User: How can a nanobody grip a surface that mixes exposed hydrophobic side chains with charges of both signs? The site spans helix, strand and loop residues of a DUF2188 domain-containing protein from Cupriavidus.

Target sequence: MTAPNIHVVLTAHNGWAVEVEGTDGATSHYPSLLEAVAAGEQKARLDGVELFIHGEDGAVRRHHDFRAKD

Starting nanobody: QVQLVESGGGMVQPGGSLRLSCAASGFTFNYYGMSWVRRAPGKGPEWVSYIDSGGSLTDYADSVKGRFTISRDNAKNTLYLQMNSLKPEDTALYYCARVTFSDGSLRFDIWGQGTQVTVSS

This is the structural model for those sequences.
């Protein structure tokens, strides 16, 4: 059983959001990319999942993998 | 035990360059974003720069943009700050800090002892 991955995306109001993969509307909003990435990294690290950071065009630009290794 | 140890400070004339290093131990370095923070004589802490866990996202205080570059080598558990075009107002004790997030904001939960940078003619 795997927790959902985490995404950092630009919002329509020039802010940034941390979104949980596979959920609709379950987001946290931040005024800057730096804050959203810090929040997203914390969440993904605690959950042991991957973090995907999107650019302004919506494409995934960065990826951080916090999954446990065996 | 979690530890951050800064080095590379010193005295330099205005316009000079220095490179600071921060050696990390006791935690999974590539899981955390990192920051440099400085404290000038008689002043409170001033955030200088941030780098995310993977090294791809960086940000800087306006006072240092274009002159300072943050980087990291996750294979060596080391954070760096390249400081160019140094000014007397850059004189400060420079700390390496580990970034966390709580209560809706960035926090610095682990600090080093600092390395002194002095810029004077």
């Amino acid at each position: 059983m795997t927790a959902p991955n985490i995404h950092v995306v630009l919002t329509a109001h020039n802010g940034w959001a941390v979104e949980v993969e596979g959920t609709d509307g379950a987001t946290s909003h931040y005024p800057s990319l730096l804050e959203a990435v810090a929040a997203g990294e914390q969440k993904a690290r605690l959950d042991g999942v991957e973090l995907f950071i999107h650019g302004e065009d919506g494409a995934v630009r960065r990826h951080h993998d916090f999954r446990a290794k065996d | 035990q979690v530890q951050l140890v800064e080095s590379g400070g010193g005295m330099v004339q205005p316009g000079g360059s220095l490179r600071l290093s921060c050696a990390a131990s006791g935690f999974t370095f590539n899981y955390y974003g990192m920051s440099w923070v400085r404290r000038a004589p008689g002043k409170g802490p001033e955030w200088v720069s941030y780098i995310d866990s993977g090294g791809s996202l960086t940000d800087y205080a306006d006072s240092v943009k274009g002159r300072f570059t943050i980087s990291r080598d996750n294979a060596k558990n080391t954070l760096y700050l390249q400081m160019n075009s140094l000014k007397p107002e850059d004189t400060a004790l420079y700390y390496c800090a580990r970034v966390t997030f709580s209560d809706g904001s960035l926090r610095f939960d682990i600090w080093g002892q600092g390395t002194q940078v002095t810029v004077s003619s």

Expert: It has to cover the nonpolar groups while leaving each charge either a partner or access to water. All structures and binding effects here are computed predictions, with no experimental measurement behind them. Numbering is sequential along each chain and follows no antibody scheme.

User: Call the best design so far the template. What happens in the first step, with the binder substitutions Y31R in CDR1 and S56Q in CDR2?

Expert: The pair is predicted to bind more tightly and becomes the template. Like the tyrosine, binder R31 touches target F66 and makes a backbone hydrogen bond to target R45, but it also bonds to the target backbone at D65 and A68. Binder T28 gains a hydrogen bond to target D70. Binder Q56 stays against target R62 without serine's hydrogen bond. Arginine's long reach and hydrogen-bond donors may explain the gain, though neither substitution is tested alone.

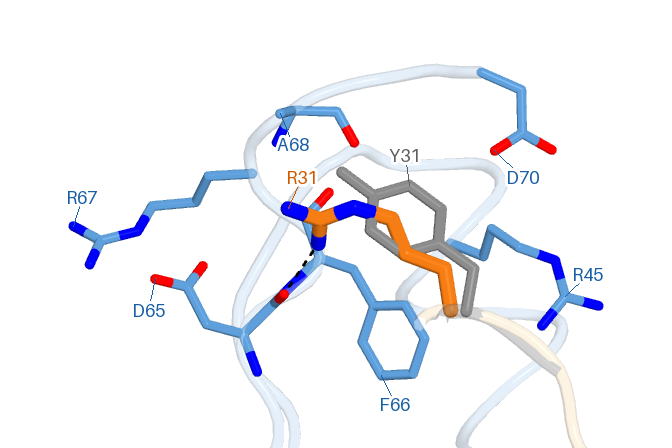
Y31R with target R45, D65, F66, R67, A68 and D70, showing the old side chain in gray, the new one in orange and target residues in blue. In every panel, a dashed line is a polar contact in that particular model; only those that persist from model to model count as bonds in the text.

User: What about D59Y in CDR2?

Expert: Predicted affinity is about the same, so the template keeps D59. Aspartate touches target L34, and tyrosine extends that contact to target L33, while binder T28 loses its bond to target D70. Covering more of this hydrophobic patch brings no evident net benefit.

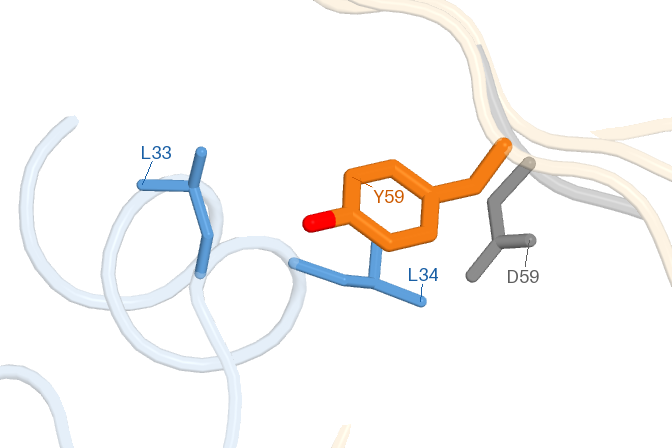
D59Y with target L33 and L34.

User: And Y32W in CDR1?

Expert: This substitution is expected to help and is carried forward. Both rings lie against target R45, and binder L106 picks up contact with target E35. The larger indole plausibly offers the arginine a better surface for packing and cation–π attraction.

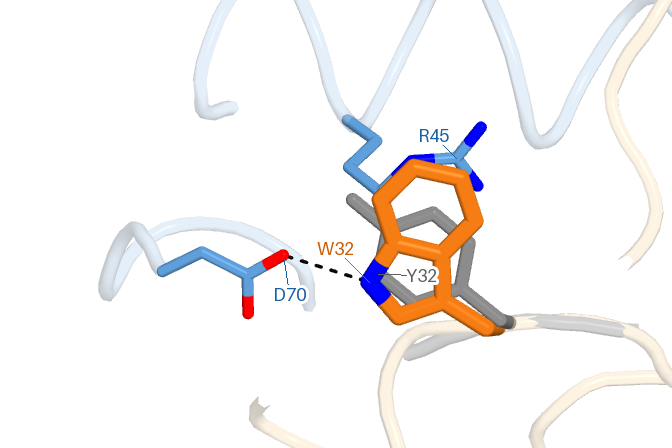
Y32W with target R45 and D70.

User: How does G54L in CDR2 fare?

Expert: It is favored by the calculation and joins the template. Glycine hardly reaches target H64, whereas leucine rests against that strand residue. The hydrogen bond to target H64 passes from binder D52 to binder S53, binder Y50 meets target A38, and binder T28 loses its bond to target D70. Added packing around the histidine is a likely source of the gain.

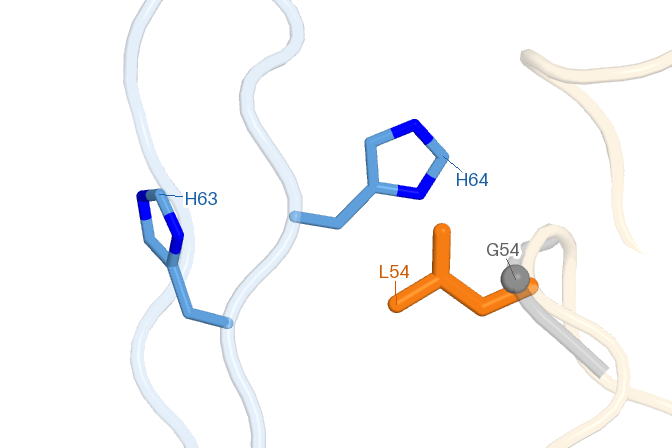
G54L with target H63 and H64.

User: What does Q56G do in the same loop?

Expert: Predicted affinity is higher, and the template takes G56. Glutamine's contact with target R62 mostly disappears, but binder D52 now forms a salt bridge with that arginine. Removing a side chain may give the opposite charges room to meet.

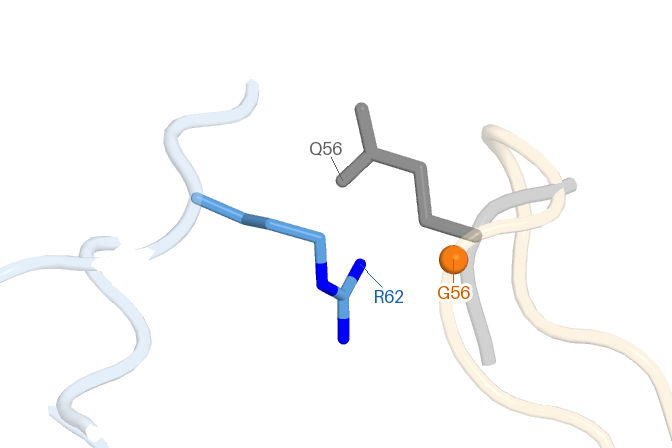
Q56G with target R62.

User: Suppose L57Q in CDR2 comes together with G104N in CDR3?

Expert: That design is predicted to bind more weakly, so neither substitution is kept. Binder Q57 touches target L33 and V37 just as leucine does, while binder N104, like the glycine, only grazes the target. A polar amide probably suits those hydrophobic helix residues less well, but the asparagine could also contribute.

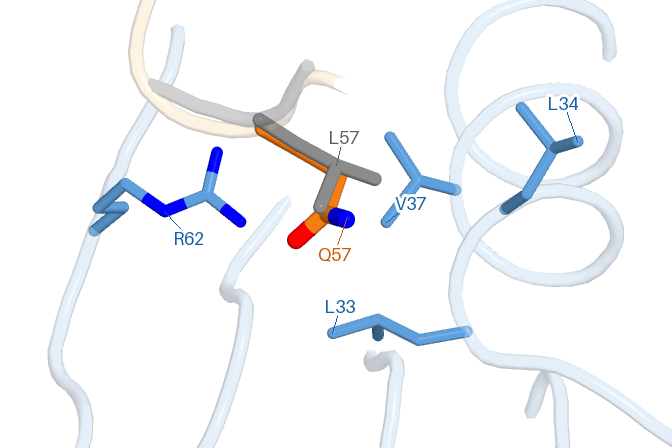
L57Q with target L33, L34, V37 and R62.

User: What comes of T100N in CDR3?

Expert: The calculation shows no clear preference, and T100 stays. Threonine only brushes target Q42, and asparagine makes a hydrogen bond to it, but binder L106 loses contact with target A38. A new hydrogen bond may bring little when both partners must give up water to form it.

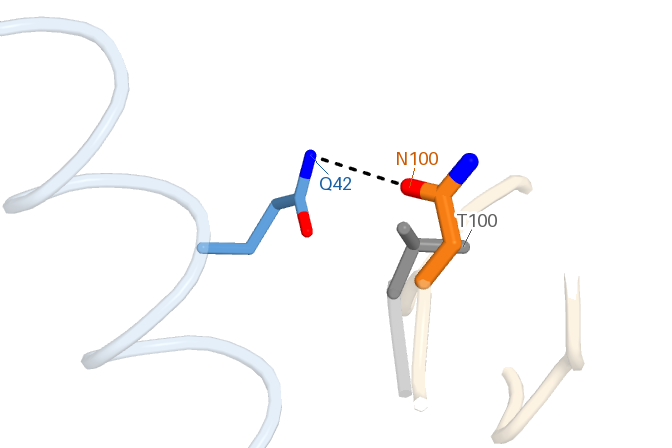
T100N with target Q42.

User: And L54V, back in CDR2?

Expert: Predicted binding is essentially unchanged, so the template retains leucine. Valine still sits against target H64, although the hydrogen bonds from binder N30 and S53 to that residue are lost. Either aliphatic side chain seems able to supply the contact that glycine lacks.

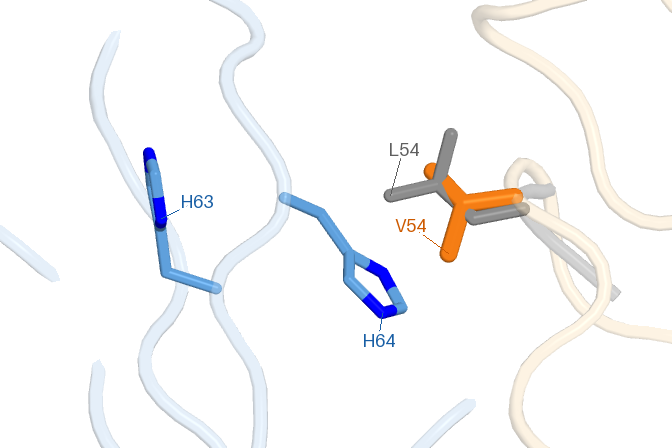
L54V with target H63 and H64.

User: This step changes all three CDRs, with N30S, D52W and F101S. What is the result?

Expert: It is expected to be a stronger binder, and all three substitutions enter the template. Binder D52 has its salt bridge to target R62, but also sits near the like charge of target E41. Tryptophan instead donates a hydrogen bond to target E41 and spreads across target V37, I53, R62, H63 and H64, spanning helix and strands.

Binder S101 gives up phenylalanine's contacts with target Y30 and E35, stays against target A38 and A39, and adds a backbone hydrogen bond to target Q42. Binder S30 loses the backbone bond to target H64, while binder G33 and G56 gain backbone bonds to target E41 and R62, respectively. Replacing charge repulsion with broad packing is an attractive explanation, but the credit belongs to the three together.

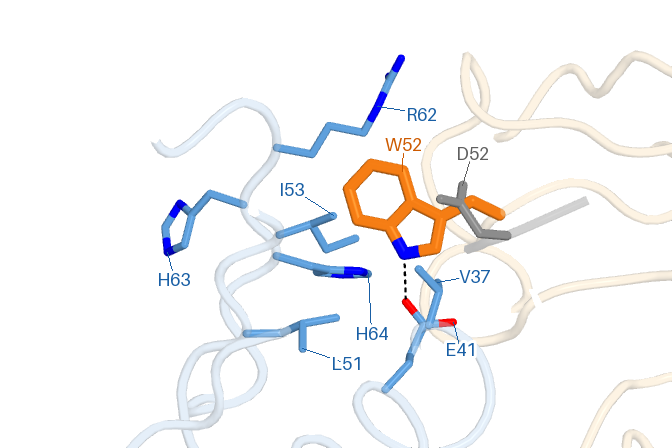
D52W with target V37, E41, L51, I53, R62, H63 and H64.

User: What about S30E and R31Q in CDR1, with Y50N in CDR2?

Expert: Predicted affinity is far lower, and the template stands. Binder Q31 keeps the backbone bond to target R45 and contact with target F66, but lacks arginine's salt bridge to target D70 and its bond to the target A68 backbone. Binder N50 no longer covers target L34 as tyrosine does, and E30 remains at the fringe. Losing both a charge pair and hydrophobic cover could explain the drop, though their shares are unknown.

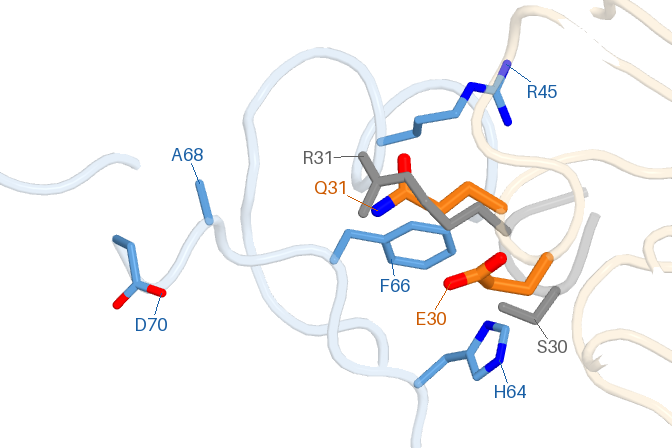
R31Q and S30E with target R45, H64, F66, A68 and D70.

User: How does G55V in CDR2 compare with the template?

Expert: It is expected to hurt and is dropped. Glycine skims target R62, while valine finds no lasting partner. Binder W52 loses its hydrogen bond to target E41, and binder L57 leaves target R62. Glycine may allow a loop shape that positions its neighbors well and is harder to adopt with a side chain.

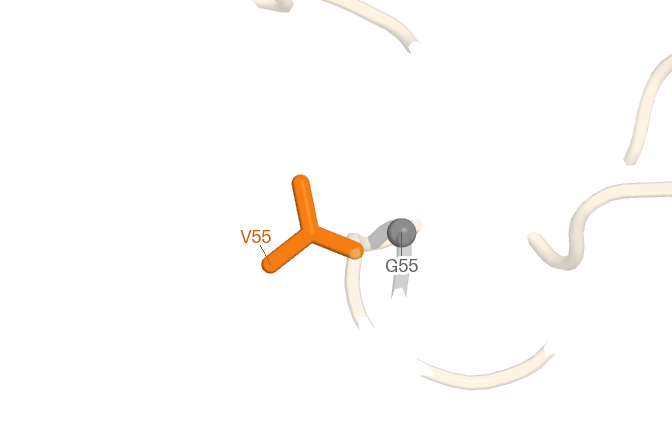
G55V, with no target residue near enough to be drawn.

User: And L57N on its own?

Expert: This is expected to be a much weaker binder, so L57 stays. Asparagine trades leucine's packing against target R62 for a hydrogen bond to it. Meanwhile, binder G56 loses its backbone bond to that arginine, and binder L106 loses target E35 and A38. The short polar side chain apparently cannot support the surrounding interface as leucine does.

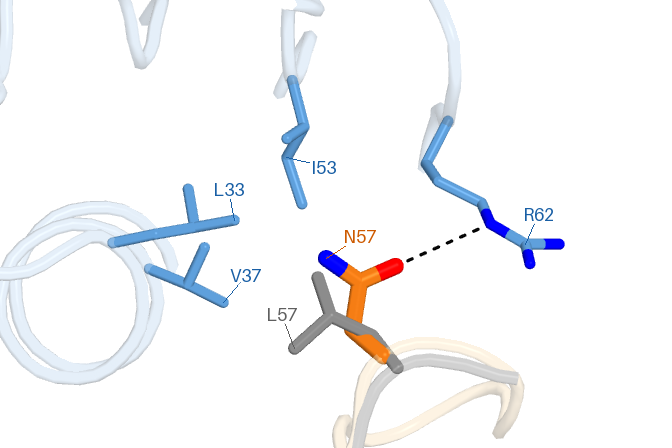
L57N with target L33, V37, I53 and R62.

User: What if G55D is paired with L57F?

Expert: The combination is strongly disfavored by the calculation and is set aside. Binder F57 lies against target L33, L34 and V37 rather than target R62, and binder D55 has no stable contact. The hydrogen bond from binder W52 to target E41 disappears, as does the salt bridge from binder R31 to target D70. The first loss echoes G55V, so removing glycine may matter, and phenylalanine cannot be judged separately.

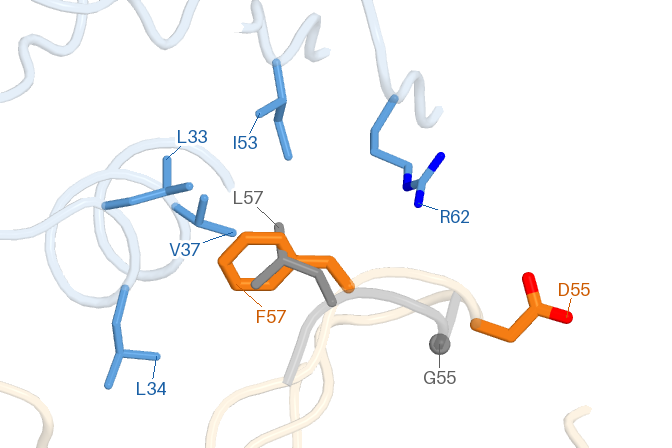
L57F and G55D with target L33, L34, V37, I53 and R62.

User: What is the effect of D59E?

Expert: It is predicted to bind about as tightly, leaving the template unchanged. Both acids touch target L34. Together with the tyrosine result, this suggests a tolerant position.

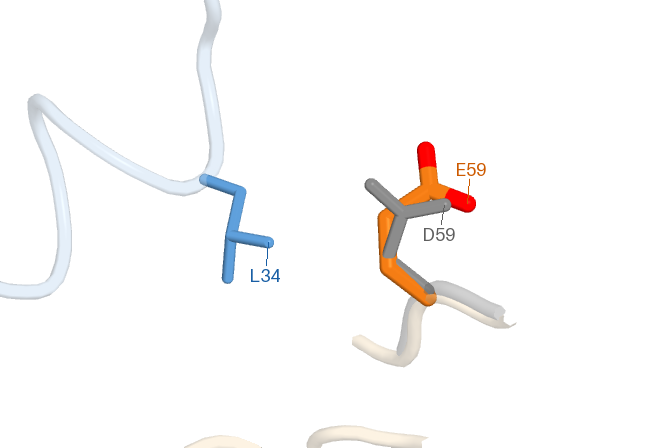
D59E with target L34.

User: How about S30H and W32Y in CDR1, plus L54S in CDR2?

Expert: This design is predicted to bind far more weakly and is not kept. Its placement on the target is too uncertain for new contacts to explain the result. In the template, binder W32 meets target R45 and binder L54 meets target H64, while S30 is peripheral. Shrinking the two packing residues may be costly, which would fit the earlier steps.

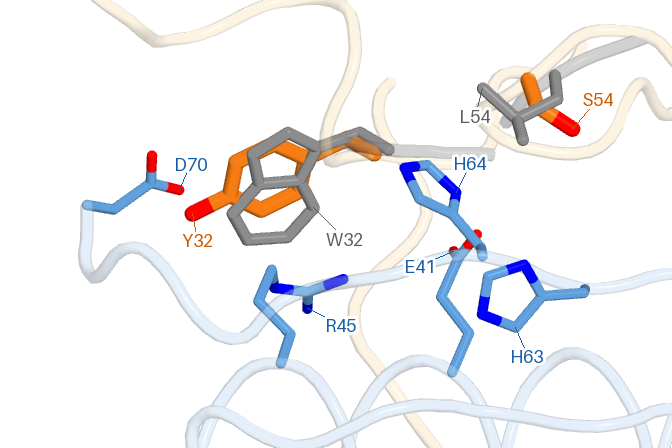
W32Y and L54S with target E41, R45, H63, H64 and D70.

User: And S101Q in CDR3?

Expert: Predicted affinity is lower, so serine remains. Glutamine touches target Q42 but loses serine's backbone bond to it and the contacts with target A38 and A39. Binder S102 gains target E35, but binder L106 loses target E35 and A38, and the binder's framework W47 loses target L34. A long polar side chain may fit poorly over the alanines. Size alone is a doubtful explanation, since phenylalanine also lies against them in earlier templates.

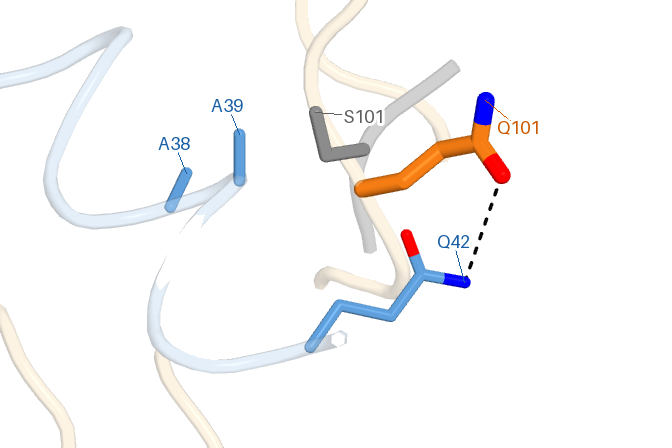
S101Q with target A38, A39 and Q42.

User: Which design is best overall?

Expert: It is the template carrying N30S, Y31R, Y32W, D52W, G54L, S56G and F101S. It is predicted to bind far more tightly than the starting nanobody, and its interface is modelled with confidence.

Final nanobody: QVQLVESGGGMVQPGGSLRLSCAASGFTFSRWGMSWVRRAPGKGPEWVSYIWSLGGLTDYADSVKGRFTISRDNAKNTLYLQMNSLKPEDTALYYCARVTSSDGSLRFDIWGQGTQVTVSS

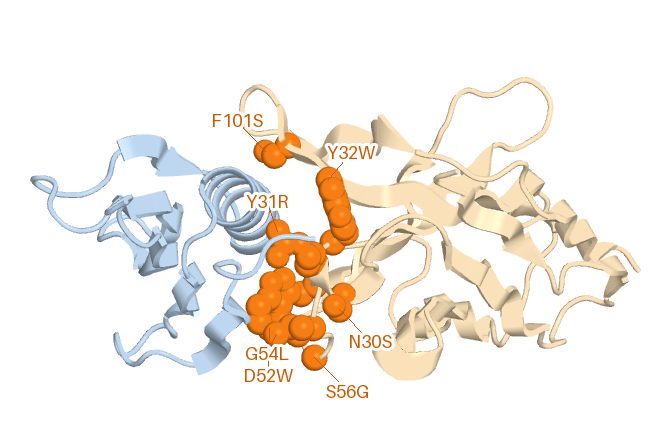
The whole final complex, with the target in pale blue, the binder in pale orange and side chains that differ from the start as orange spheres.

User: What does this target want from a binder?

Expert: The predictions favor broad packing with well-placed polar partners. Single substitutions support tryptophan at binder position 32 against target R45, an aliphatic residue at 54 against target H64, and glycines at 55 and 56 followed by leucine at 57 beside target R62. They also favor serine over glutamine at binder position 101, facing the target's helix alanines.

With evidence only from combined substitutions, the predictions favor binder R31 reaching target D70 and the nearby loop backbone, and binder W52 spanning helix and strands while bonding to target E41. Binder W47, Y50 and L106 cover target L34, and binder position 59 tolerates either acid or tyrosine.

The calculations argue against polar amides at binder position 57, side chains at 55, and combinations that strip away the contacts of CDR1 and CDR2. They give little reason to add a hydrogen bond at the expense of existing packing.